# Side-chain replacements in a minibinder against a flavodoxin-like protein

The target was a flavodoxin-like fold domain-containing protein from an Acidimicrobiaceae bacterium.

Target sequence: MRASTPPSSLAPSDFKSPTIQSRRSTSSTLEGLGYPPAVRFVVLHAHPQQDCLNVVLRDRVVETLERAGHDVQVVRLTQGESIDGVSVVGAQGLVLVYPTWWGGLPAPMLGWVQRELGAWIDGAADLATSPLRTVRHLVAVTTHGSTRWVNWLQGEPGRHLLGRSVARLCAPGTRLRWVALYGVDQRSPAEVSAFVDGAAAEVAPIAA

Starting binder sequence: GFIDDVVDAMMPDDDDEDREMKADNRVGLKFFQENGAEASKSEFMKYIRKHVGDLYIDKDIDYMYDYFREKYKEYLQ

Folding the sequences together gives this model.
Amino acid sequence: MRASTPPSSLAPSDFKSPTIQSRRSTSSTLEGLGYPPAVRFVVLHAHPQQDCLNVVLRDRVVETLERAGHDVQVVRLTQGESIDGVSVVGAQGLVLVYPTWWGGLPAPMLGWVQRELGAWIDGAADLATSPLRTVRHLVAVTTHGSTRWVNWLQGEPGRHLLGRSVARLCAPGTRLRWVALYGVDQRSPAEVSAFVDGAAAEVAPIAA
Amino acid sequence: GFIDDVVDAMMPDDDDEDREMKADNRVGLKFFQENGAEASKSEFMKYIRKHVGDLYIDKDIDYMYDYFREKYKEYLQ
């Protein structure tokens, strides 16, 4: 399911630090103060380098979700360190932030999908037991070196994996929200900035 | 017909992104059907900008021109 005309929810935020270094926030901070229960988000992040556009996108997405009052857990996927399938159990939102490699997910993120979701993707496990069964908001925020038309012609295996195989493991009716920049080397700084603002705008109206 | 055959072969699956991309490709194929295989790239670029807008950068439109022209030439044979 896609939001077509969501209202903005960016304005009033009195939450703690927007720094991405916080890795996750706990729901007890907001619920203990009498606020409505937060939507719990997990942000999966796979970036091979520091100080890249995908780090900026991750930071902006997390900041936007926290300002909207959501409980955000950030999981950094690195080779051989992150086996965190359990950390997504009970999440209502799942956001994947990554640079596209070889038309698809970077190796650490693809590895996570295979390890943690493979049994359900392959049909070996009962769909009702999926670790993503509570996810109602599935978002991919990604960048591509290749241009939009070329990438589509080449099959877009990452989008199809997430939008078909992974989305099916989420709550019924969940559809992938695909937030993608193409031809990144062909973009002006203003176009890149607009994309970052657009990614924030895609997650801002998700209701608590 | 020609347009349907090319578009359906390019991407058989139909999520929302695929449907939007297919609609744009139909516009590009229609240009060659209306104007012939030897129509110019500059006319094609103007046509895409007029009917599809600014979604695609010039480099994409260059790729589209070469691809659709070749598909139309194949269709004629």
């Amino acid at each position: 399911m896609r939001a077509s005309t969501p209202p903005s929810s960016l304005a009033p935020s009195d939450f703690k630090s927007p720094t991405i270094q916080s890795r996750r926030s706990t729901s007890s901070t907001l619920e203990g103060l009498g606020y409505p229960p937060a939507v719990r988000f997990v942000v999966l992040h796979a970036h091979p380098q520091q100080d890249c556009l995908n780090v900026v996108l991750r930071d902006r997405v997390v900041e936007t979700l926290e300002r909207a009052g959501h409980d955000v857990q950030v999981v950094r996927l690195t080779q051989g360190e992150s086996i965190d399938g359990v950390s997504v159990v009970g999440a209502q939102g799942l956001v994947l932030v990554y640079p596209t490699w070889w038309g698809g997910l970077p190796a650490p993120m693809l590895g996570w999908v295979q390890r943690e979701l493979g049994a359900w993707i392959d049909g070996a496990a009962d769909l009702a037991t999926s670790p993503l069964r509570t996810v109602r908001h599935l978002v991919a925020v990604t960048t591509h070196g290749s241009t939009r038309w070329v990438n589509w012609l080449q099959g877009e295996p990452g989008r199809h994996l997430l939008g078909r195989s992974v989305a099916r493991l989420c709550a019924p009716g969940t559809r992938l929200r695909w937030v993608a920049l193409y031809g990144v080397d062909q973009r002006s700084p203003a176009e890149v900035s607009a994309f970052v603002d657009g990614a924030a705008a895609e997650v801002a109206p998700i209701a608590a | 017909g020609f347009i349907d055959d090319v578009v359906d072969a390019m991407m058989p699956d139909d999520d929302d992104e695929d449907r939007e991309m297919k609609a744009d490709n139909r516009v590009g194929l229609k240009f060659f059907q209306e104007n012939g295989a030897e129509a110019s790239k500059s006319e094609f670029m103007k046509y895409i900008r007029k009917h599809v807008g600014d979604l695609y950068i010039d480099k994409d439109i260059d790729y589209m021109y070469d691809y659709f022209r070749e598909k139309y030439k194949e269709y004629l044979q």

All structures and binding outcomes were computational predictions, and nothing was measured.

## 1. M10I/Y63M

In the starting binder, the first reference, loop residue Met10 rested on target Trp152, and Tyr63 in helix 4 on target Trp149 and Val150. Predicted affinity following M10I/Y63M turned out lower. The binder shifted, and both new side chains only grazed the target. Losing the broad tyrosine ring may have loosened the packing, although neither replacement was tested alone.

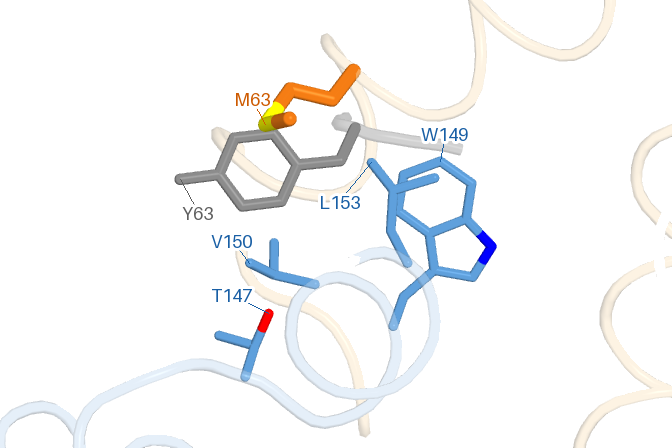
Y63M, with the old side chain gray, the new one orange, and target Thr147, Trp149, Val150 and Leu153 blue. The close-ups each come from a single predicted structure, whose polar contacts are dashed; the discussion ignores those that don't recur across predictions.

## 2. M10D

M10D put a carboxylate where binder Met10 had met target Trp152. The mutant was predicted to grip the target about as well, and the reference was kept. Asp10 merely brushed target Leu153, but binder Pro12 settled on Trp152 and binder Asp14 paired with target Arg164, which may have compensated.

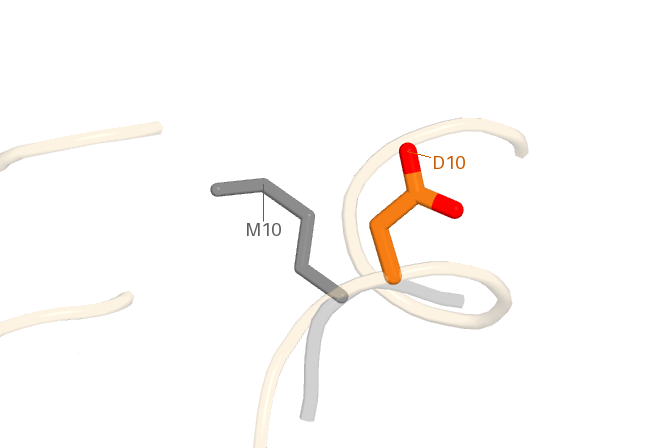
M10D, with the old binder superimposed on the new pose.

## 3. M10I/I57T

M10I was next combined with threonine at binder Ile57, a loop residue lying against target Thr147 and Gln186. According to the structural model, M10I/I57T decreased binding. The mutant could not be placed reliably, so no contacts were available to explain the loss.

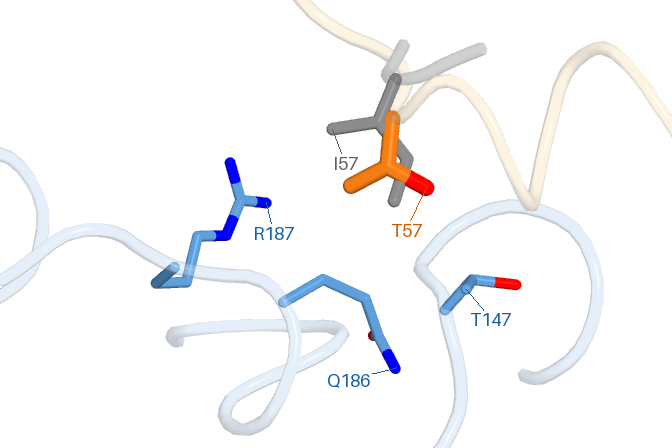
I57T beside target Thr147, Gln186 and Arg187.

## 4. D18L/K59S

Binder Asp18 in helix 2 formed salt bridges with target Arg159 and Arg164 and hydrogen bonds to Trp152 and His160, while Lys59 in helix 4 skimmed target Thr147 and Gln186. Once D18L/K59S was made, the predicted interaction was severely undermined. No dependable pose emerged. Leucine's inability to make these polar bonds was the likelier cause, though K59S could have contributed.

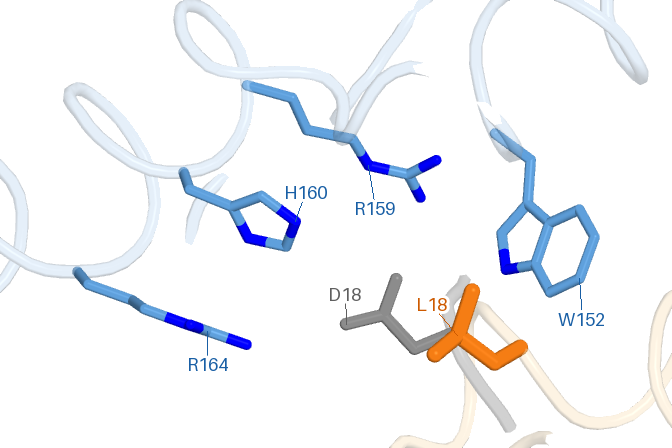
D18L among target Trp152, Arg159, His160 and Arg164.

## 5. E17I

Binder Glu17 in helix 2 formed a salt bridge with target Arg148 and leaned on Arg159. Computed affinity following E17I turned out higher, and this mutant became the reference. Ile17 lay against target Arg159 and Trp178, suggesting that nonpolar packing was worth more here than the charge pair.

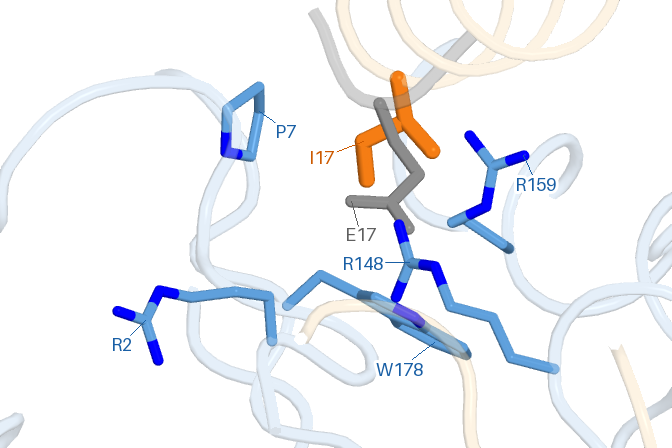
E17I with target Arg148, Arg159 and Trp178.

## 6. L55E/Y56F

Binder loop residues Leu55 and Tyr56 both contacted target Arg148, and Tyr56 also reached target Trp149. With L55E/Y56F, the binder was predicted to grip the target far worse. Its position was uncertain, leaving open whether the added charge or the missing hydroxyl was responsible.

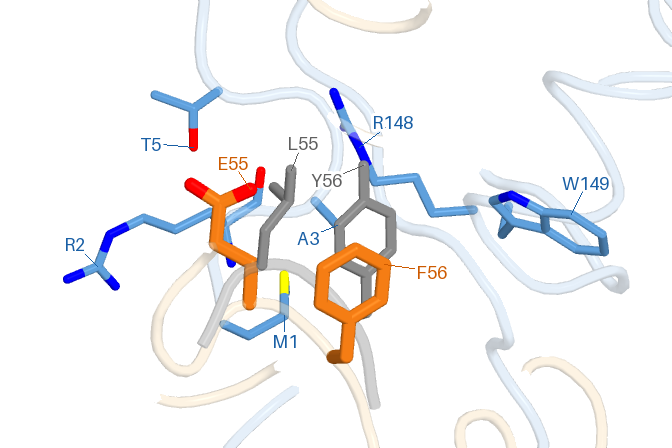
L55E/Y56F overlaid on the earlier pose, near target Arg148 and Trp149.

## 7. D15S

Asp15, in the binder loop before helix 2, formed salt bridges with target Arg159 and Arg164. In the model, D15S greatly decreased binding. No convincing complex was obtained, plausibly because neutral serine could not offset the arginines' charge.

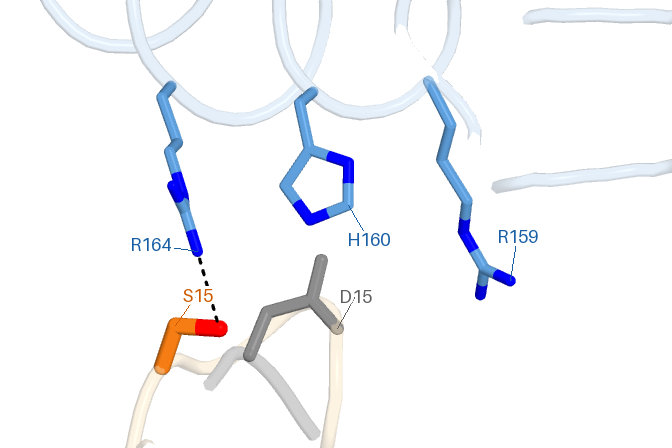
D15S near target Arg159, His160 and Arg164.

## 8. M21Y/Y67W

Binder Met21 in helix 2 touched target Arg148 and Trp152, and Tyr67 in helix 4 touched target Trp149. Once M21Y/Y67W was made, the modelled interaction was weakened. Both positions kept their partners, with Tyr21 adding a hydrogen bond to target Glu156 and Trp67 reaching Trp152. However, the binder moved and its Met10 and Met11 lost contacts, perhaps to accommodate the larger rings.

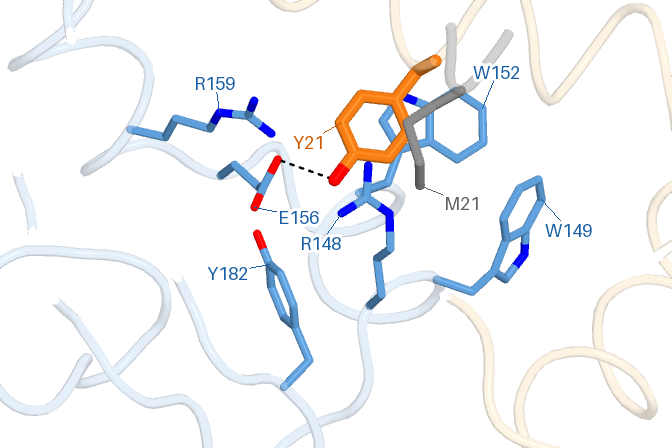
M21Y with target Arg148, Trp149, Trp152 and Glu156.

## 9. D14S/Y56M

In the binder's loops, Asp14 grazed target Arg164 and Tyr56 rested on target Arg148 and Trp149. Predicted affinity following D14S/Y56M was far lower. In a shifted pose, Ser14 had no lasting partner and Met56 kept only Trp149. Both mutants lacking Tyr56 had fared badly, which implicated the tyrosine without isolating it.

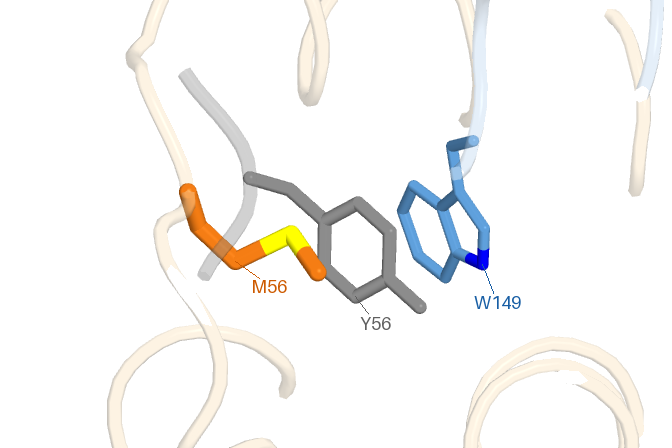
Y56M beside target Trp149, with the old binder superimposed on the new pose.

## 10. I17M/I57L

Binder Ile17 lay against target Arg159 and Trp178, and Ile57 against target Thr147 and Gln186. With I17M/I57L, the binder was expected to hold the target far less well. The pose changed: Met17 left Trp178 for target His160, Gly163 and Arg164, and Leu57 added target Arg187. Since both replacements were hydrophobic, isoleucine's branched shape probably mattered at one or both sites.

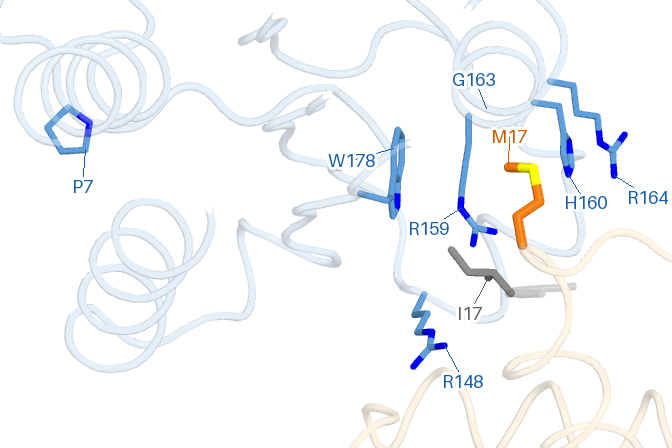
I17M with target Arg159, His160, Gly163, Arg164 and Trp178.

## 11. D24S/M45E

Binder Asp24 in helix 2 and Met45 in helix 3 had no persistent contact with the target. According to the model, D24S/M45E increased binding, and both joined E17I in the reference. Neither new residue engaged the target, and binder Tyr56 lost its packing against target Arg148, so the contacts did not explain the gain.

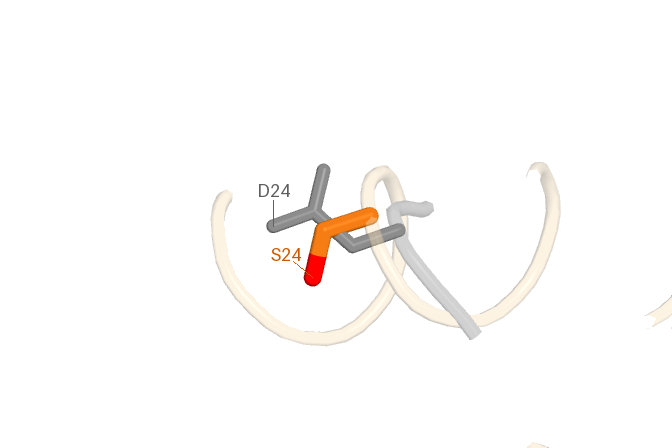
D24S on the binder.

## 12. N25Y/D60T

Binder Asn25 in helix 2 hydrogen-bonded to target Trp149, and Asp60 in helix 4 to target Thr147 and the backbone of Arg148 and Trp149. Once N25Y/D60T was made, the predicted interaction was badly undermined. No reliable pose remained. Asp60 probably capped the start of the target helix, a role less suited to neutral threonine, but the bulky Tyr25 might also have interfered.

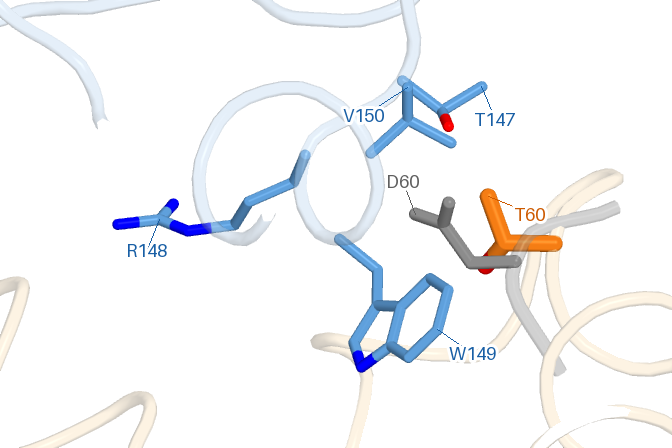
D60T overlaid on the earlier pose, with target Thr147, Arg148, Trp149 and Val150.

## 13. A9K

Binder loop residue Ala9 had no stable partner on the target. Computed affinity following A9K turned out far lower. Lys9 found no partner either, and binder Met10 lost contact with target Leu153, a small change that hardly explained so large a drop.

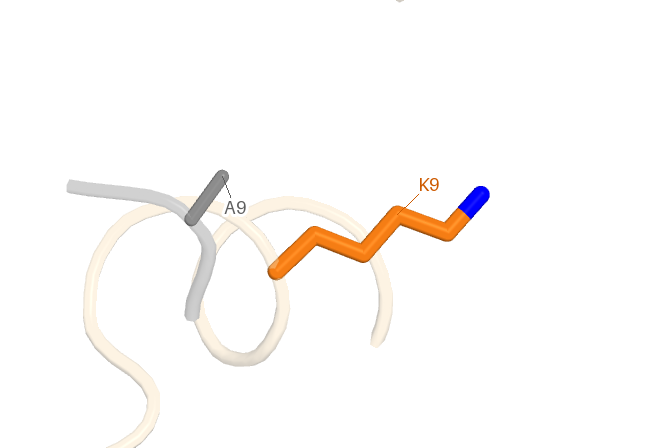
A9K, with the old binder superimposed on the new pose.

## 14. D13E/M21K

Binder loop residue Asp13 touched target His160 and formed a salt bridge with Arg164, while Met21 lay against target Arg148 and Trp152. With D13E/M21K, the predicted grip was far worse. The binder shifted, Glu13 lacked the salt bridge, and Lys21 retained only Trp152. Repulsion between lysine and Arg148, or glutamate's extra length, could have been responsible.

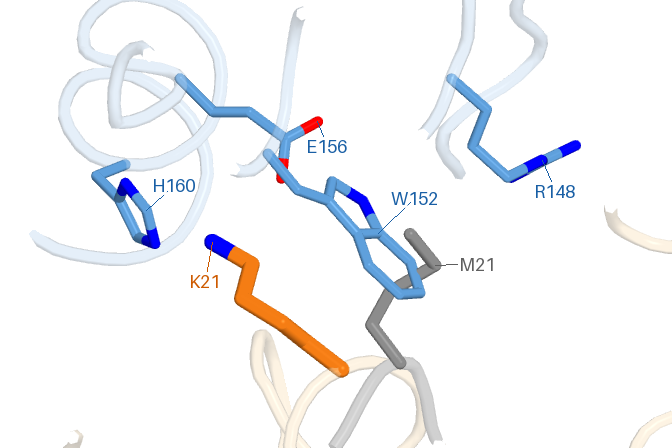
M21K with target Arg148, Trp152, Glu156 and His160.

## 15. D15G

In this reference, binder Asp15 paired with target Arg159. The model indicated that D15G sharply decreased binding. Gly15 made no lasting contact and the binder moved. As with serine, the missing negative charge was the likely cause.

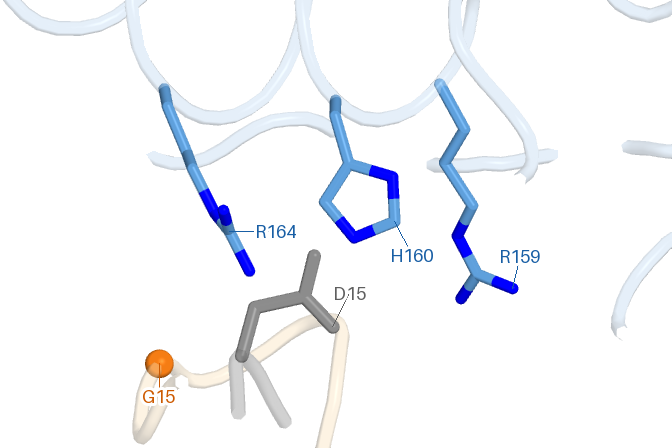
D15G near target Arg159, His160 and Arg164.

## 16. A9K/M11Q

A9K returned alongside glutamine at binder Met11, a loop residue touching target Trp152, Gly155 and His160. Once A9K/M11Q was made, the predicted interaction was strengthened, and this mutant became the reference. Neither new residue held a contact, and binder Met10 also lost packing, while Met21 gained target Trp149. Because A9K alone had been unfavorable, M11Q made the difference in this background, possibly by letting the loop rearrange.

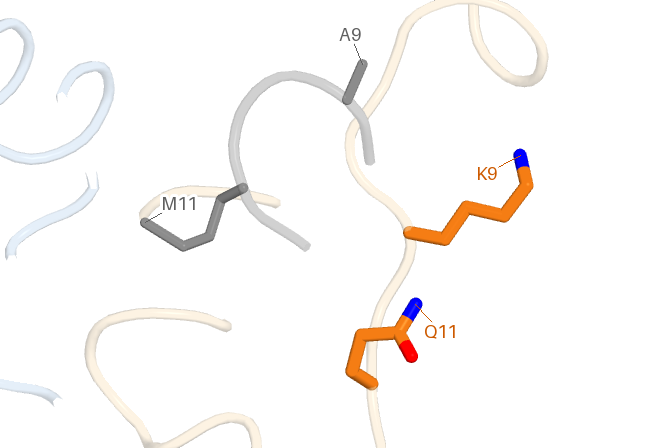
A9K/M11Q, with the old binder superimposed on the new pose.

## 17. Y67V/F68L

In binder helix 4, Tyr67 and Phe68 both rested on target Trp149, and Tyr67 also on target Leu153. Predicted affinity following Y67V/F68L turned out far lower. Val67 kept only Trp149 and Leu68 lost steady contact, although binder Met10 and Gln11 gained packing. The smaller aliphatic side chains probably covered the tryptophan less well than the rings had.

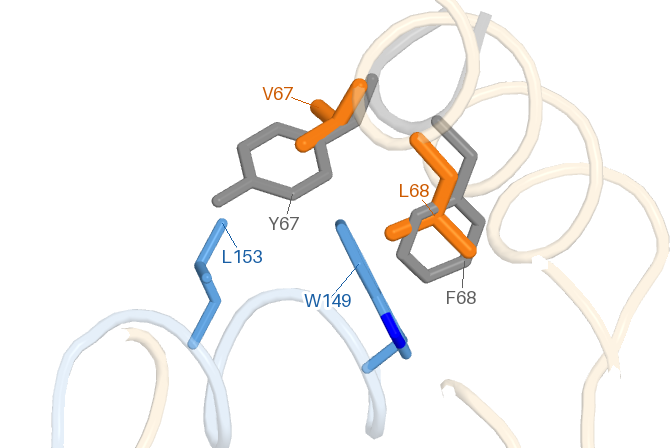
Y67V/F68L beside target Trp149 and Leu153.

## What the target wants from a binder

The best design carried A9K/M11Q/E17I/D24S/M45E and was predicted to bind far better than the starting binder, with a confidently modelled interface.

Final binder sequence: GFIDDVVDKMQPDDDDIDREMKASNRVGLKFFQENGAEASKSEFEKYIRKHVGDLYIDKDIDYMYDYFREKYKEYLQ

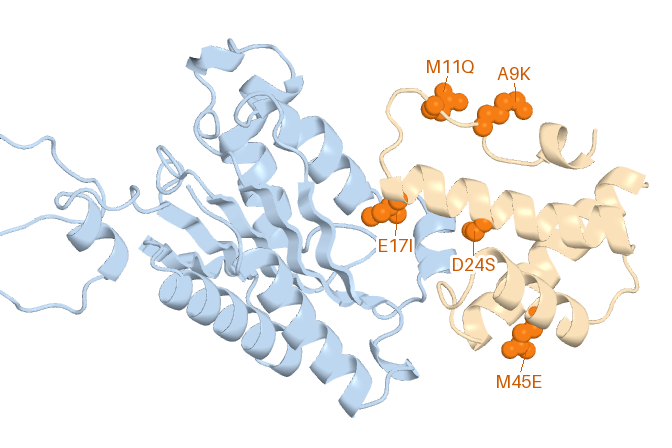
The final complex, with the target pale blue, the binder pale orange and the replaced side chains as orange spheres.

The predictions favored nonpolar and aromatic cover for target Trp149, supplied by binder Met21, Tyr56, Tyr63, Met64, Tyr67 and Phe68, with Asn25 and Asp60 adding hydrogen bonds. They also favored aspartates at binder positions 13, 15 and 18, facing target Arg159 and Arg164, and isoleucine at position 17, against target Arg159 and Trp178. The evidence was clearest for Asp15 and Ile17, which single replacements isolated.

The predictions argued against neutralizing those aspartates, shrinking the rings around Trp149, placing bulk or positive charge at position 21, or disturbing binder Leu55 to Ile57, although most of these changes came in pairs. Positions without steady target contact also mattered, and Lys9 was favored only in the company of Gln11.